# Substitutions in a minibinder against a phage XkdN-like protein

The starting design was a helical minibinder of 66 residues that lay with its second helix and its N-terminus against the target, a phage XkdN-like protein from Bacillota. All structures and effects on binding came from computational predictions of the complex, not from measurement.

Target: MSQVYGPLTLPSGKVIKFRNPTGLDRMNVTQMVPMDQDNVVTGSLLINLYVQAKVVTEVDGKVPDPNYKNLFNEWNDMDVQYYQAVHSEMFGMTEAKMADAKEKAAFLLGNSTSTDGFSSQSLASAPSTDGSASTAI

Starting design: MNFEEAEKAGFSEAEQRYVINLARAALRRRLALARAAGDEPAAERIERFIRSLPPKFREEFEDLLQ

Co-folded model of the target and the binder:
């Protein structure tokens, strides 16, 4: 189920709408962008840029060219930067989200710790009873 | 552009952290795909790339070699 966001008015006055990015969007873009030791930085940035372009559903009321790799070619740079900032705030792994993820991971990993006797207070984490340990890579 | 070239180009500490995080996500996905497909040459290429990074960048990716 796809949520559509917008209208979003960019600094130039251009108006866009965009949908939720999916893991499939990113996977498909990741597979098509070359990545090796010569372009690991630029390739990583390009993957993100192409996902951001891929999810734009309208530009000034019109459906954009399906070849999303060209979407930003004619946008002024401030419009691209502004849209990227909005997109990253909505869908990116911000510092706050990264910190929360680390905390959640630590909590889930605590499920594997043994319980202590209770004469003095616990030196080990109490296990959680959730249905799975983290198996994410 | 590689990580050393980004430093030379004047990427800020925040920009460098951002691109490292993006690269981690992309490499994790590529490794997962290669391993799921049984494509050992592709997986070994990625692992070799990580091991060939300068030490300060390599430490950011060593957990992926698992």
């Amino acid at each position: 189920m796809s949520q559509v966001y917008g209208p979003l008015t960019l600094p130039s006055g251009k108006v866009i709408k965009f949908r939720n990015p999916t893991g499939l969007d990113r996977m498909n873009v990741t597979q098509m962008v070359p990545m090796d030791q010569d372009n690991v930085v630029t390739g990583s940035l390009l993957i993100n840029l192409y996902v951001q372009a891929k999810v734009v559903t309208e530009v000034d009321g019109k459906v954009p060219d399906p070849n999303y790799k060209n979407l930003f070619n004619e946008w002024n740079d401030m419009d691209v930067q502004y849209y990227q900032a909005v997109h990253s705030e909505m869908f990116g792994m911000t510092e706050a989200k990264m910190a929360d993820a680390k905390e959640k991971a630590a909590f889930l990993l605590g499920n594997s710790t043994s319980t202590d006797g209770f004469s003095s207070q616990s030196l080990a984490s109490a296990p959680s009873t959730d249905g799975s340990a983290s198996t994410a890579i | 552009m590689n990580f050393e070239e980004a430093e030379k180009a004047g990427f800020s500490e925040a920009e460098q952290r951002y691109v490292i995080n993006l690269a981690r996500a992309a490499l994790r996905r590529r490794l997962a795909l290669a391993r799921a497909a049984g494509d050992e040459p592709a997986a070994e290429r990625i692992e070799r790339f990580i091991r060939s990074l300068p030490p300060k960048f390599r430490e950011e990716f060593e957990d992926l070699l698992q």

At one end, binder M1 made backbone hydrogen bonds with target D38, V40, V41 and T42, while binder F3, A6 and V19 gathered around target V41. Along the second helix, binder Y18 and L22 met target L45 and N48, and binder A26 and L27 met target M35. Farther on, binder R29, R30 and L33 faced the target stretch from R26 to V33. From the third helix, binder F49 reached target Q37 and V40.

Each design was compared with its parent, the best design up to that point.

## N2M/V19L

N2M/V19L was predicted to bind far worse, and the starting design remained the parent. Binder N2 had only grazed the target, whereas binder V19 had rested against target V41 and L45. The variant could not be placed reliably. Leucine may have been too long for that hydrophobic site, but the two substitutions were not tested separately.

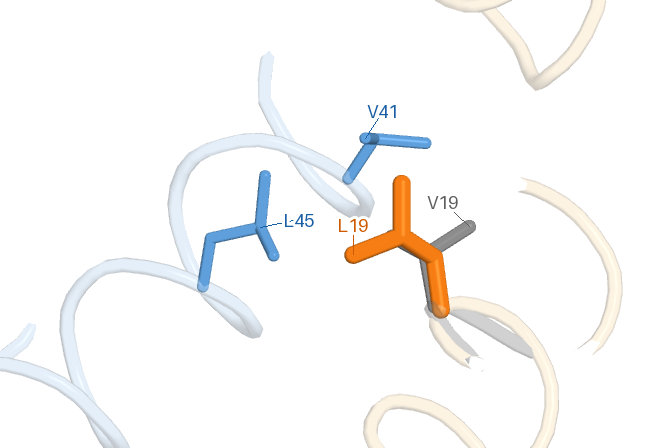
V19L on the parent's pose beside target V41 and L45, with the old side chain gray, the new one orange and target residues blue. These views use one predicted model apiece and draw its polar contacts as dashes; the text follows the consensus of the predictions, so the two can differ.

## L33R

L33R greatly underperformed in silico and was dropped. Binder L33, in the second helix, had lain against target M27 and Q31, and with arginine no dependable binding mode emerged. Putting a charge against the methionine probably spoiled a useful nonpolar contact.

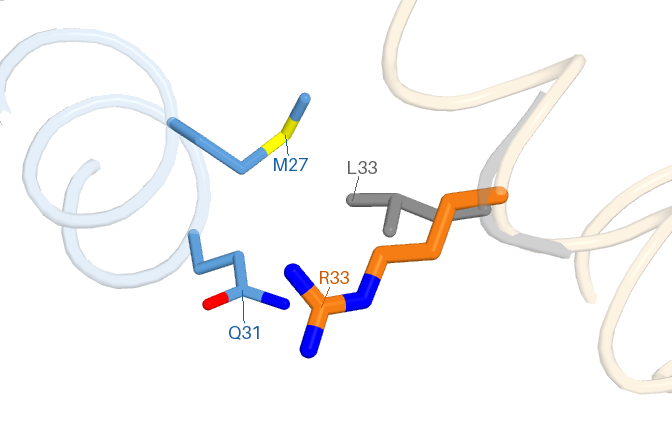
L33R on the parent's pose, with target M27 and Q31.

## R30K

R30K was a better predicted binder and became the parent. Like the arginine, binder K30 hydrogen-bonded to the backbone of target T30 and V33 and leaned against that threonine, but it also reached target M35. Lysine's slimmer tip may have satisfied the backbone oxygens while letting its carbon chain settle against the methionine. Nearby, binder A23 gained a backbone hydrogen bond to target S44, and binder R29 met target T30.

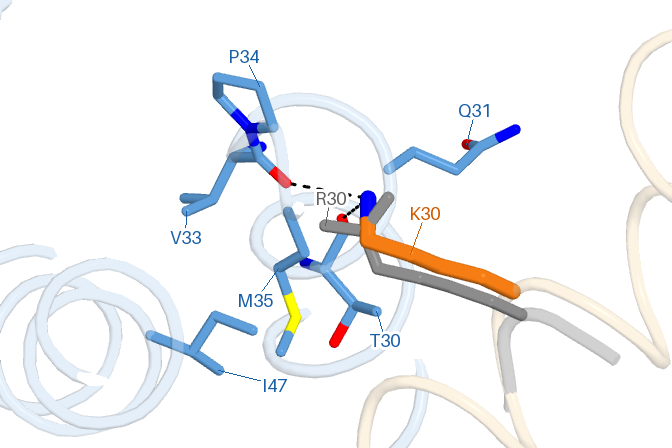
R30K among target T30, V33 and M35.

## A25H

A25H was predicted to bind about as well as the parent and was not kept. Although this binder position lay in the second helix, neither alanine nor histidine made a consistent contact with the target.

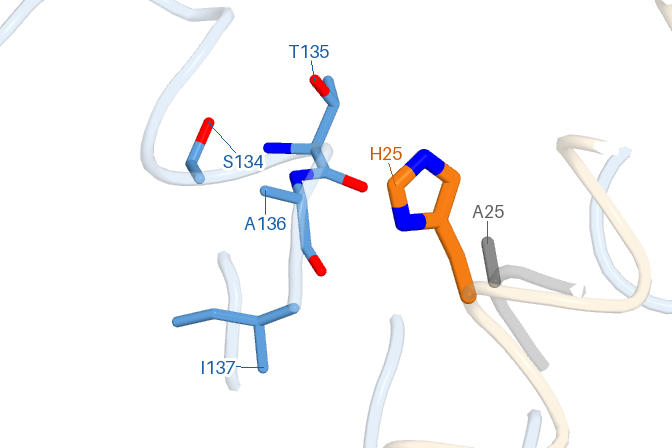
A25H with target S134 through I137.

## A23M

A23M was expected to reduce affinity sharply, so alanine stayed. The backbone of binder A23 had hydrogen-bonded to target S44, and the methionine variant had no trustworthy pose. The second helix apparently approached the target too closely here to accommodate a long side chain.

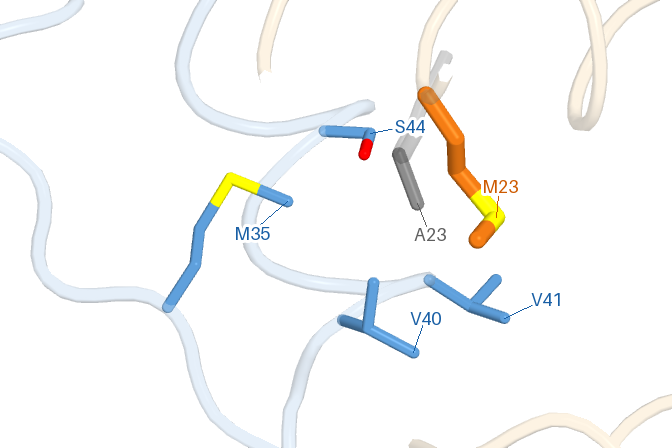
A23M with target M35, V40, V41 and S44.

## M1R/A25I

M1R/A25I was a far poorer predicted binder and was set aside. Binder M1 had combined its backbone hydrogen bonds with a nonpolar contact to target V41, while binder A25 had no regular partner. The new complex was too uncertain to read. An arginine beside the target valine seemed the likelier cause, though the isoleucine could not be excluded.

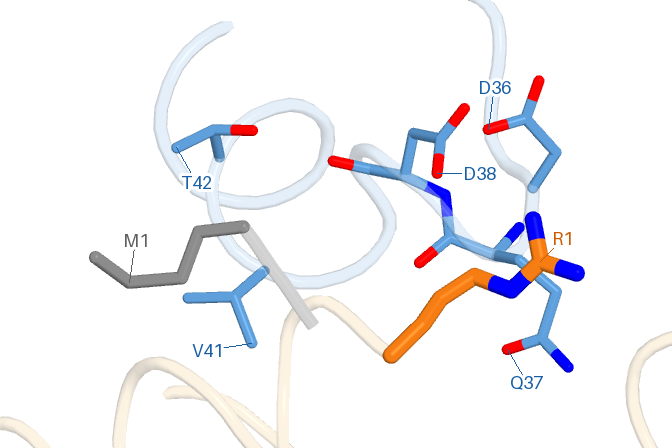
M1R on the parent's pose, near target D38, V41 and T42.

## F11W

F11W outperformed the parent in silico and was carried forward. From a binder loop, both rings touched target V41, and the larger indole may have covered it more fully. Elsewhere, binder N2 gained a hydrogen bond to the backbone of target Q37 and binder A23 lost its bond to target S44, so the effect was not necessarily local.

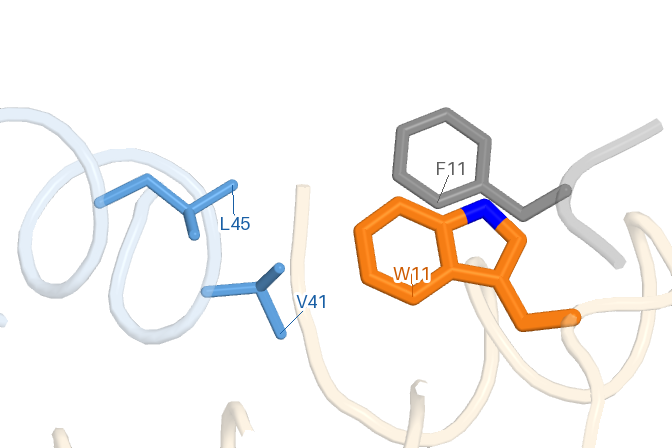
F11W beside target V41 and L45.

## F49L

F49L was expected to enhance affinity and joined the parent. In the third helix, binder F49 had by now touched target D36, Q37 and V40, of which leucine retained only D36. Binder N2 also lost its new hydrogen bond. The contacts did not explain the gain, although a smaller side chain may have sat more comfortably against this target loop.

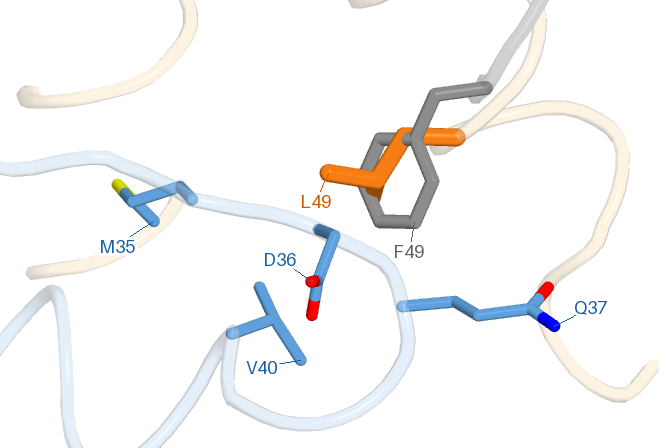
F49L with target D36, Q37 and V40.

## F3Y

With F3Y, the design was predicted to bind much worse, and phenylalanine was retained. Both rings, projecting from the binder's first helix, lay against target V40 and V41, so no lost contact accounted for the result. One plausible reading was that tyrosine brought a hydroxyl into a greasy site, where it shed water without finding a hydrogen-bond partner.

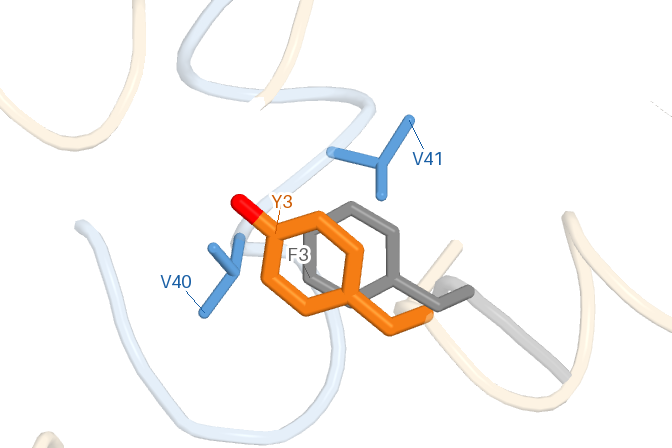
F3Y against target V40 and V41.

## A25R/R29I

A25R/R29I was predicted to bind better, and both substitutions were kept. Binder R29 had touched target R26, bringing two positive charges together. Binder I29 held that contact without the charge and added target M27 and T30. Binder R25, unlike the alanine, also reached target R26, while binder L27 lost target M35.

The broader nonpolar contact of the isoleucine offered a reasonable explanation, but neither substitution was isolated. The like-charge pairing had moved along the helix rather than disappeared.

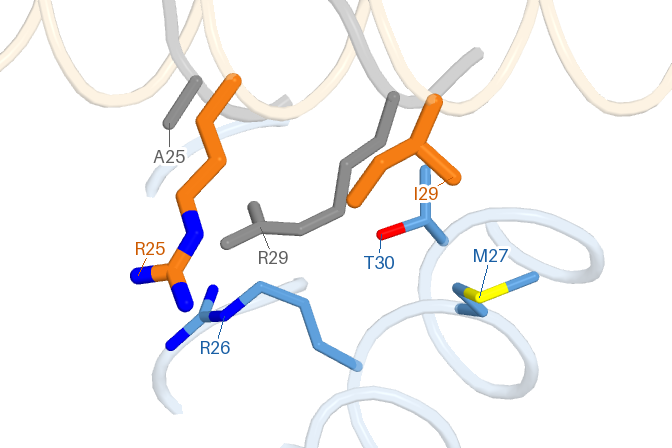
A25R/R29I facing target R26, M27 and T30.

## L22N/A26N

L22N/A26N underperformed in silico by a wide margin, leaving the parent unchanged. At binder position 22, close contact with target S44 and N48 gave way to a hydrogen bond to the latter. Binder N26 lost the alanine's contact with target M35, instead bonding to target R26 and touching target I47. Binder L27 regained target M35, and binder Y18 lost target T135. The new hydrogen bonds presumably did not repay the cost of burying two amides in the middle of the interface.

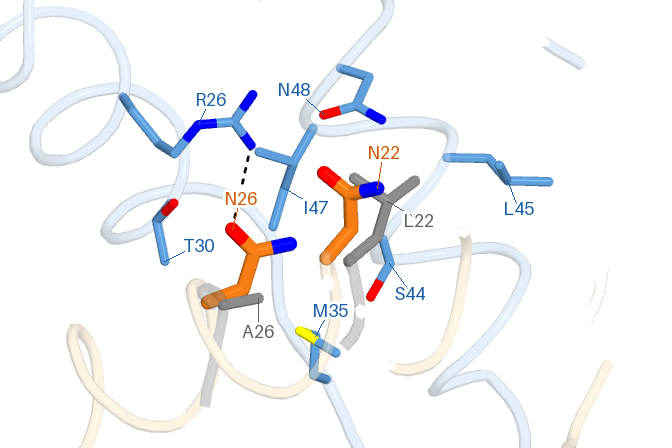
L22N/A26N with target R26, M35, S44, I47 and N48.

## D63Y

D63Y was expected neither to help nor to hurt, and it was not adopted. Neither side chain engaged the target steadily from the binder's fourth helix. Binder L49 picked up target Q37 and binder Y18 lost target T135, with no evident net effect.

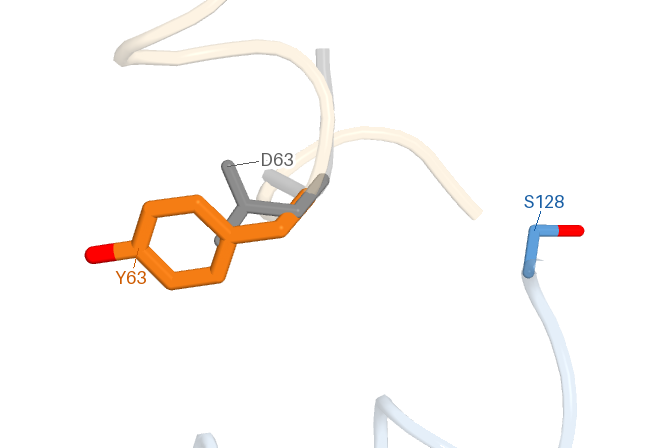
D63Y shown with target S128.

## M1S/R25Q

M1S/R25Q gave a poorer predicted binder and was discarded. Binder S1 merely brushed target Q37, having lost the methionine's backbone hydrogen bonds and its contacts with target V41 and T42. The binder shifted, its N2 bonding to the backbone of target D38 and N39 and its Y18 leaving target T135.

Binder Q25 replaced the like-charge pairing with a hydrogen bond to target R26. Because that looked chemically favorable, suspicion fell on the serine, although it was not tested alone.

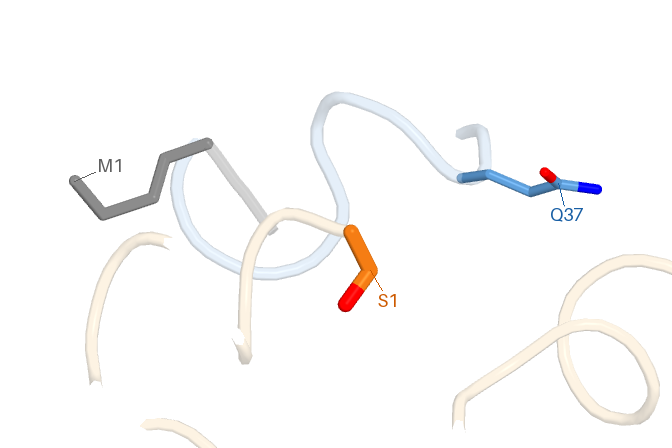
M1S near target Q37, with the parent laid onto the new pose.

## N2A

N2A performed on a par with the parent in silico, so asparagine remained. Where binder N2 had only skimmed the target, alanine touched target D38 and formed a backbone-to-backbone hydrogen bond with it. Binder L49 also reached target Q37. These extra contacts brought no clear benefit, and the asparagine side chain appeared dispensable.

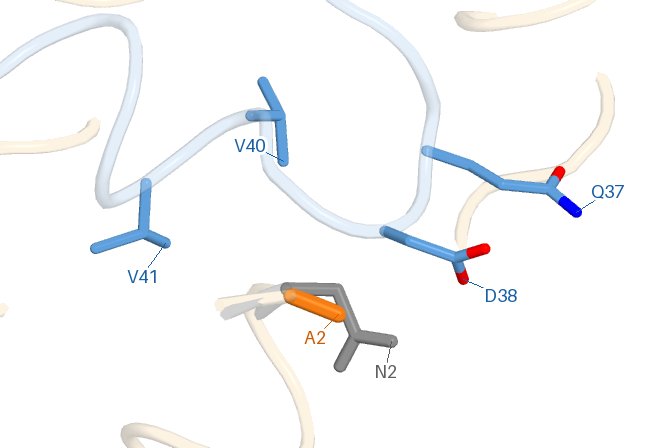
N2A with target Q37, D38, V40 and V41.

## L22N

L22N alone was expected to hurt binding and was rejected. Binder N22 again exchanged leucine's fit against target S44 and N48 for a hydrogen bond to the latter. Even these polar target residues seemed to prefer a well-shaped nonpolar neighbor. The setback was smaller than for L22N/A26N on the same parent, suggesting that A26N had added a penalty in that pair.

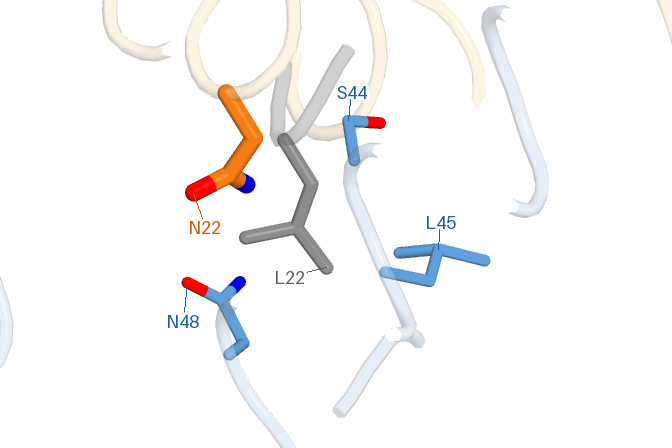
L22N beside target S44, L45 and N48.

## N21V

N21V left predicted binding essentially unchanged and was not retained. This second-helix position was next to binder L22, yet neither asparagine nor valine found a lasting partner on the target. Binder L49 again gained target Q37 without apparent benefit.

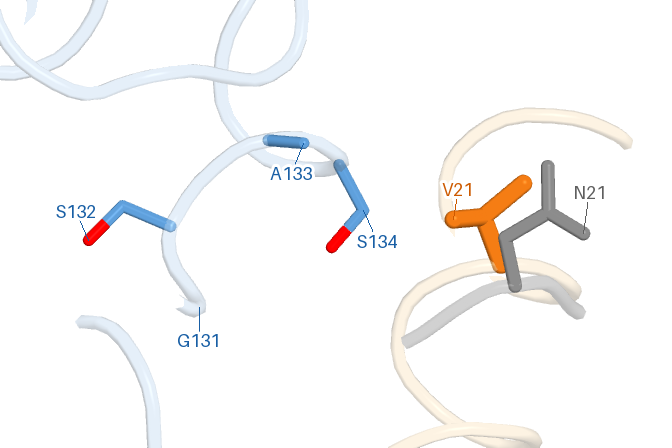
N21V with target G131 through S134.

## F3L/Y18F

F3L/Y18F was a comparable predicted binder, and the parent stood. Binder L3 preserved the contacts with target V40 and V41. Binder Y18 had hydrogen-bonded to target N48 and the backbone of target I137 while lying along the target's T135 to I137 tail; phenylalanine only grazed target L45 and N48. Binder M1 also lost a contact with target T42, and binder L49 gained target Q37. The tyrosine's bonds perhaps contributed little, unless the leucine offset their loss.

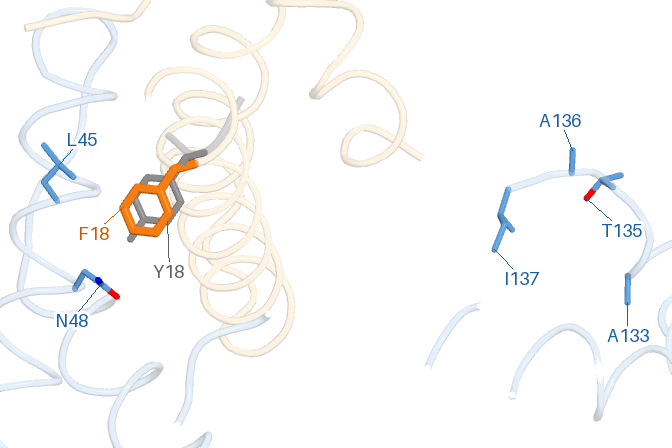
Y18F with target L45, N48 and T135 through I137.

## The final design: F11W/A25R/R29I/R30K/F49L

The best design overall combined R30K, F11W, F49L and A25R/R29I. It was predicted to bind far better than the start, through a confidently modelled interface that also included a hydrogen bond from binder S52 to target Q37.

Final design: MNFEEAEKAGWSEAEQRYVINLARRALRIKLALARAAGDEPAAERIERLIRSLPPKFREEFEDLLQ

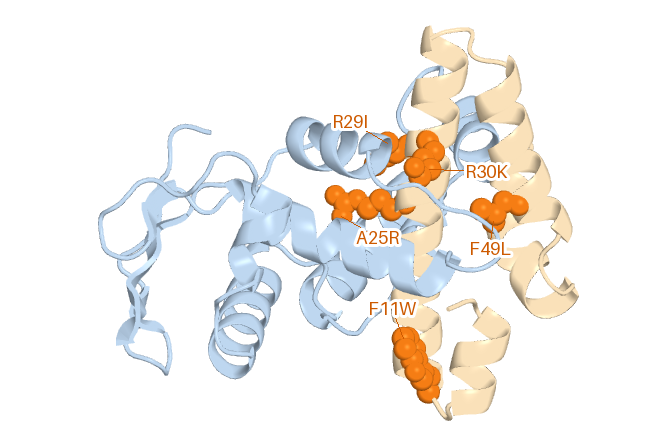
The whole final complex, with the target pale blue, the binder pale orange and side chains that differ from the start as orange spheres.

## What the predictions favored

Around target V40 and V41, the predictions favored a hydrophobic cover from binder M1, F3, W11 and V19, secured by the backbone hydrogen bonds of M1. Binder position 3 accepted leucine, at least alongside Y18F, but not tyrosine.

Along the binder's second helix, they favored leucine at 22 against target S44 and N48, small residues at 23 and probably 26, and lysine at 30 to reach both the target backbone and target M35. Nonpolar binder I29, introduced together with R25, and L33 suited the surface around target M27. At binder position 49, leucine was preferred to phenylalanine.

The changes to avoid, by these predictions, were added bulk at binder position 23, polar or charged replacements at 3, 22 and 33, and probably the loss of M1. Single substitutions at binder positions without steady contacts made little difference, and a new hydrogen bond was no reliable replacement for a close nonpolar fit.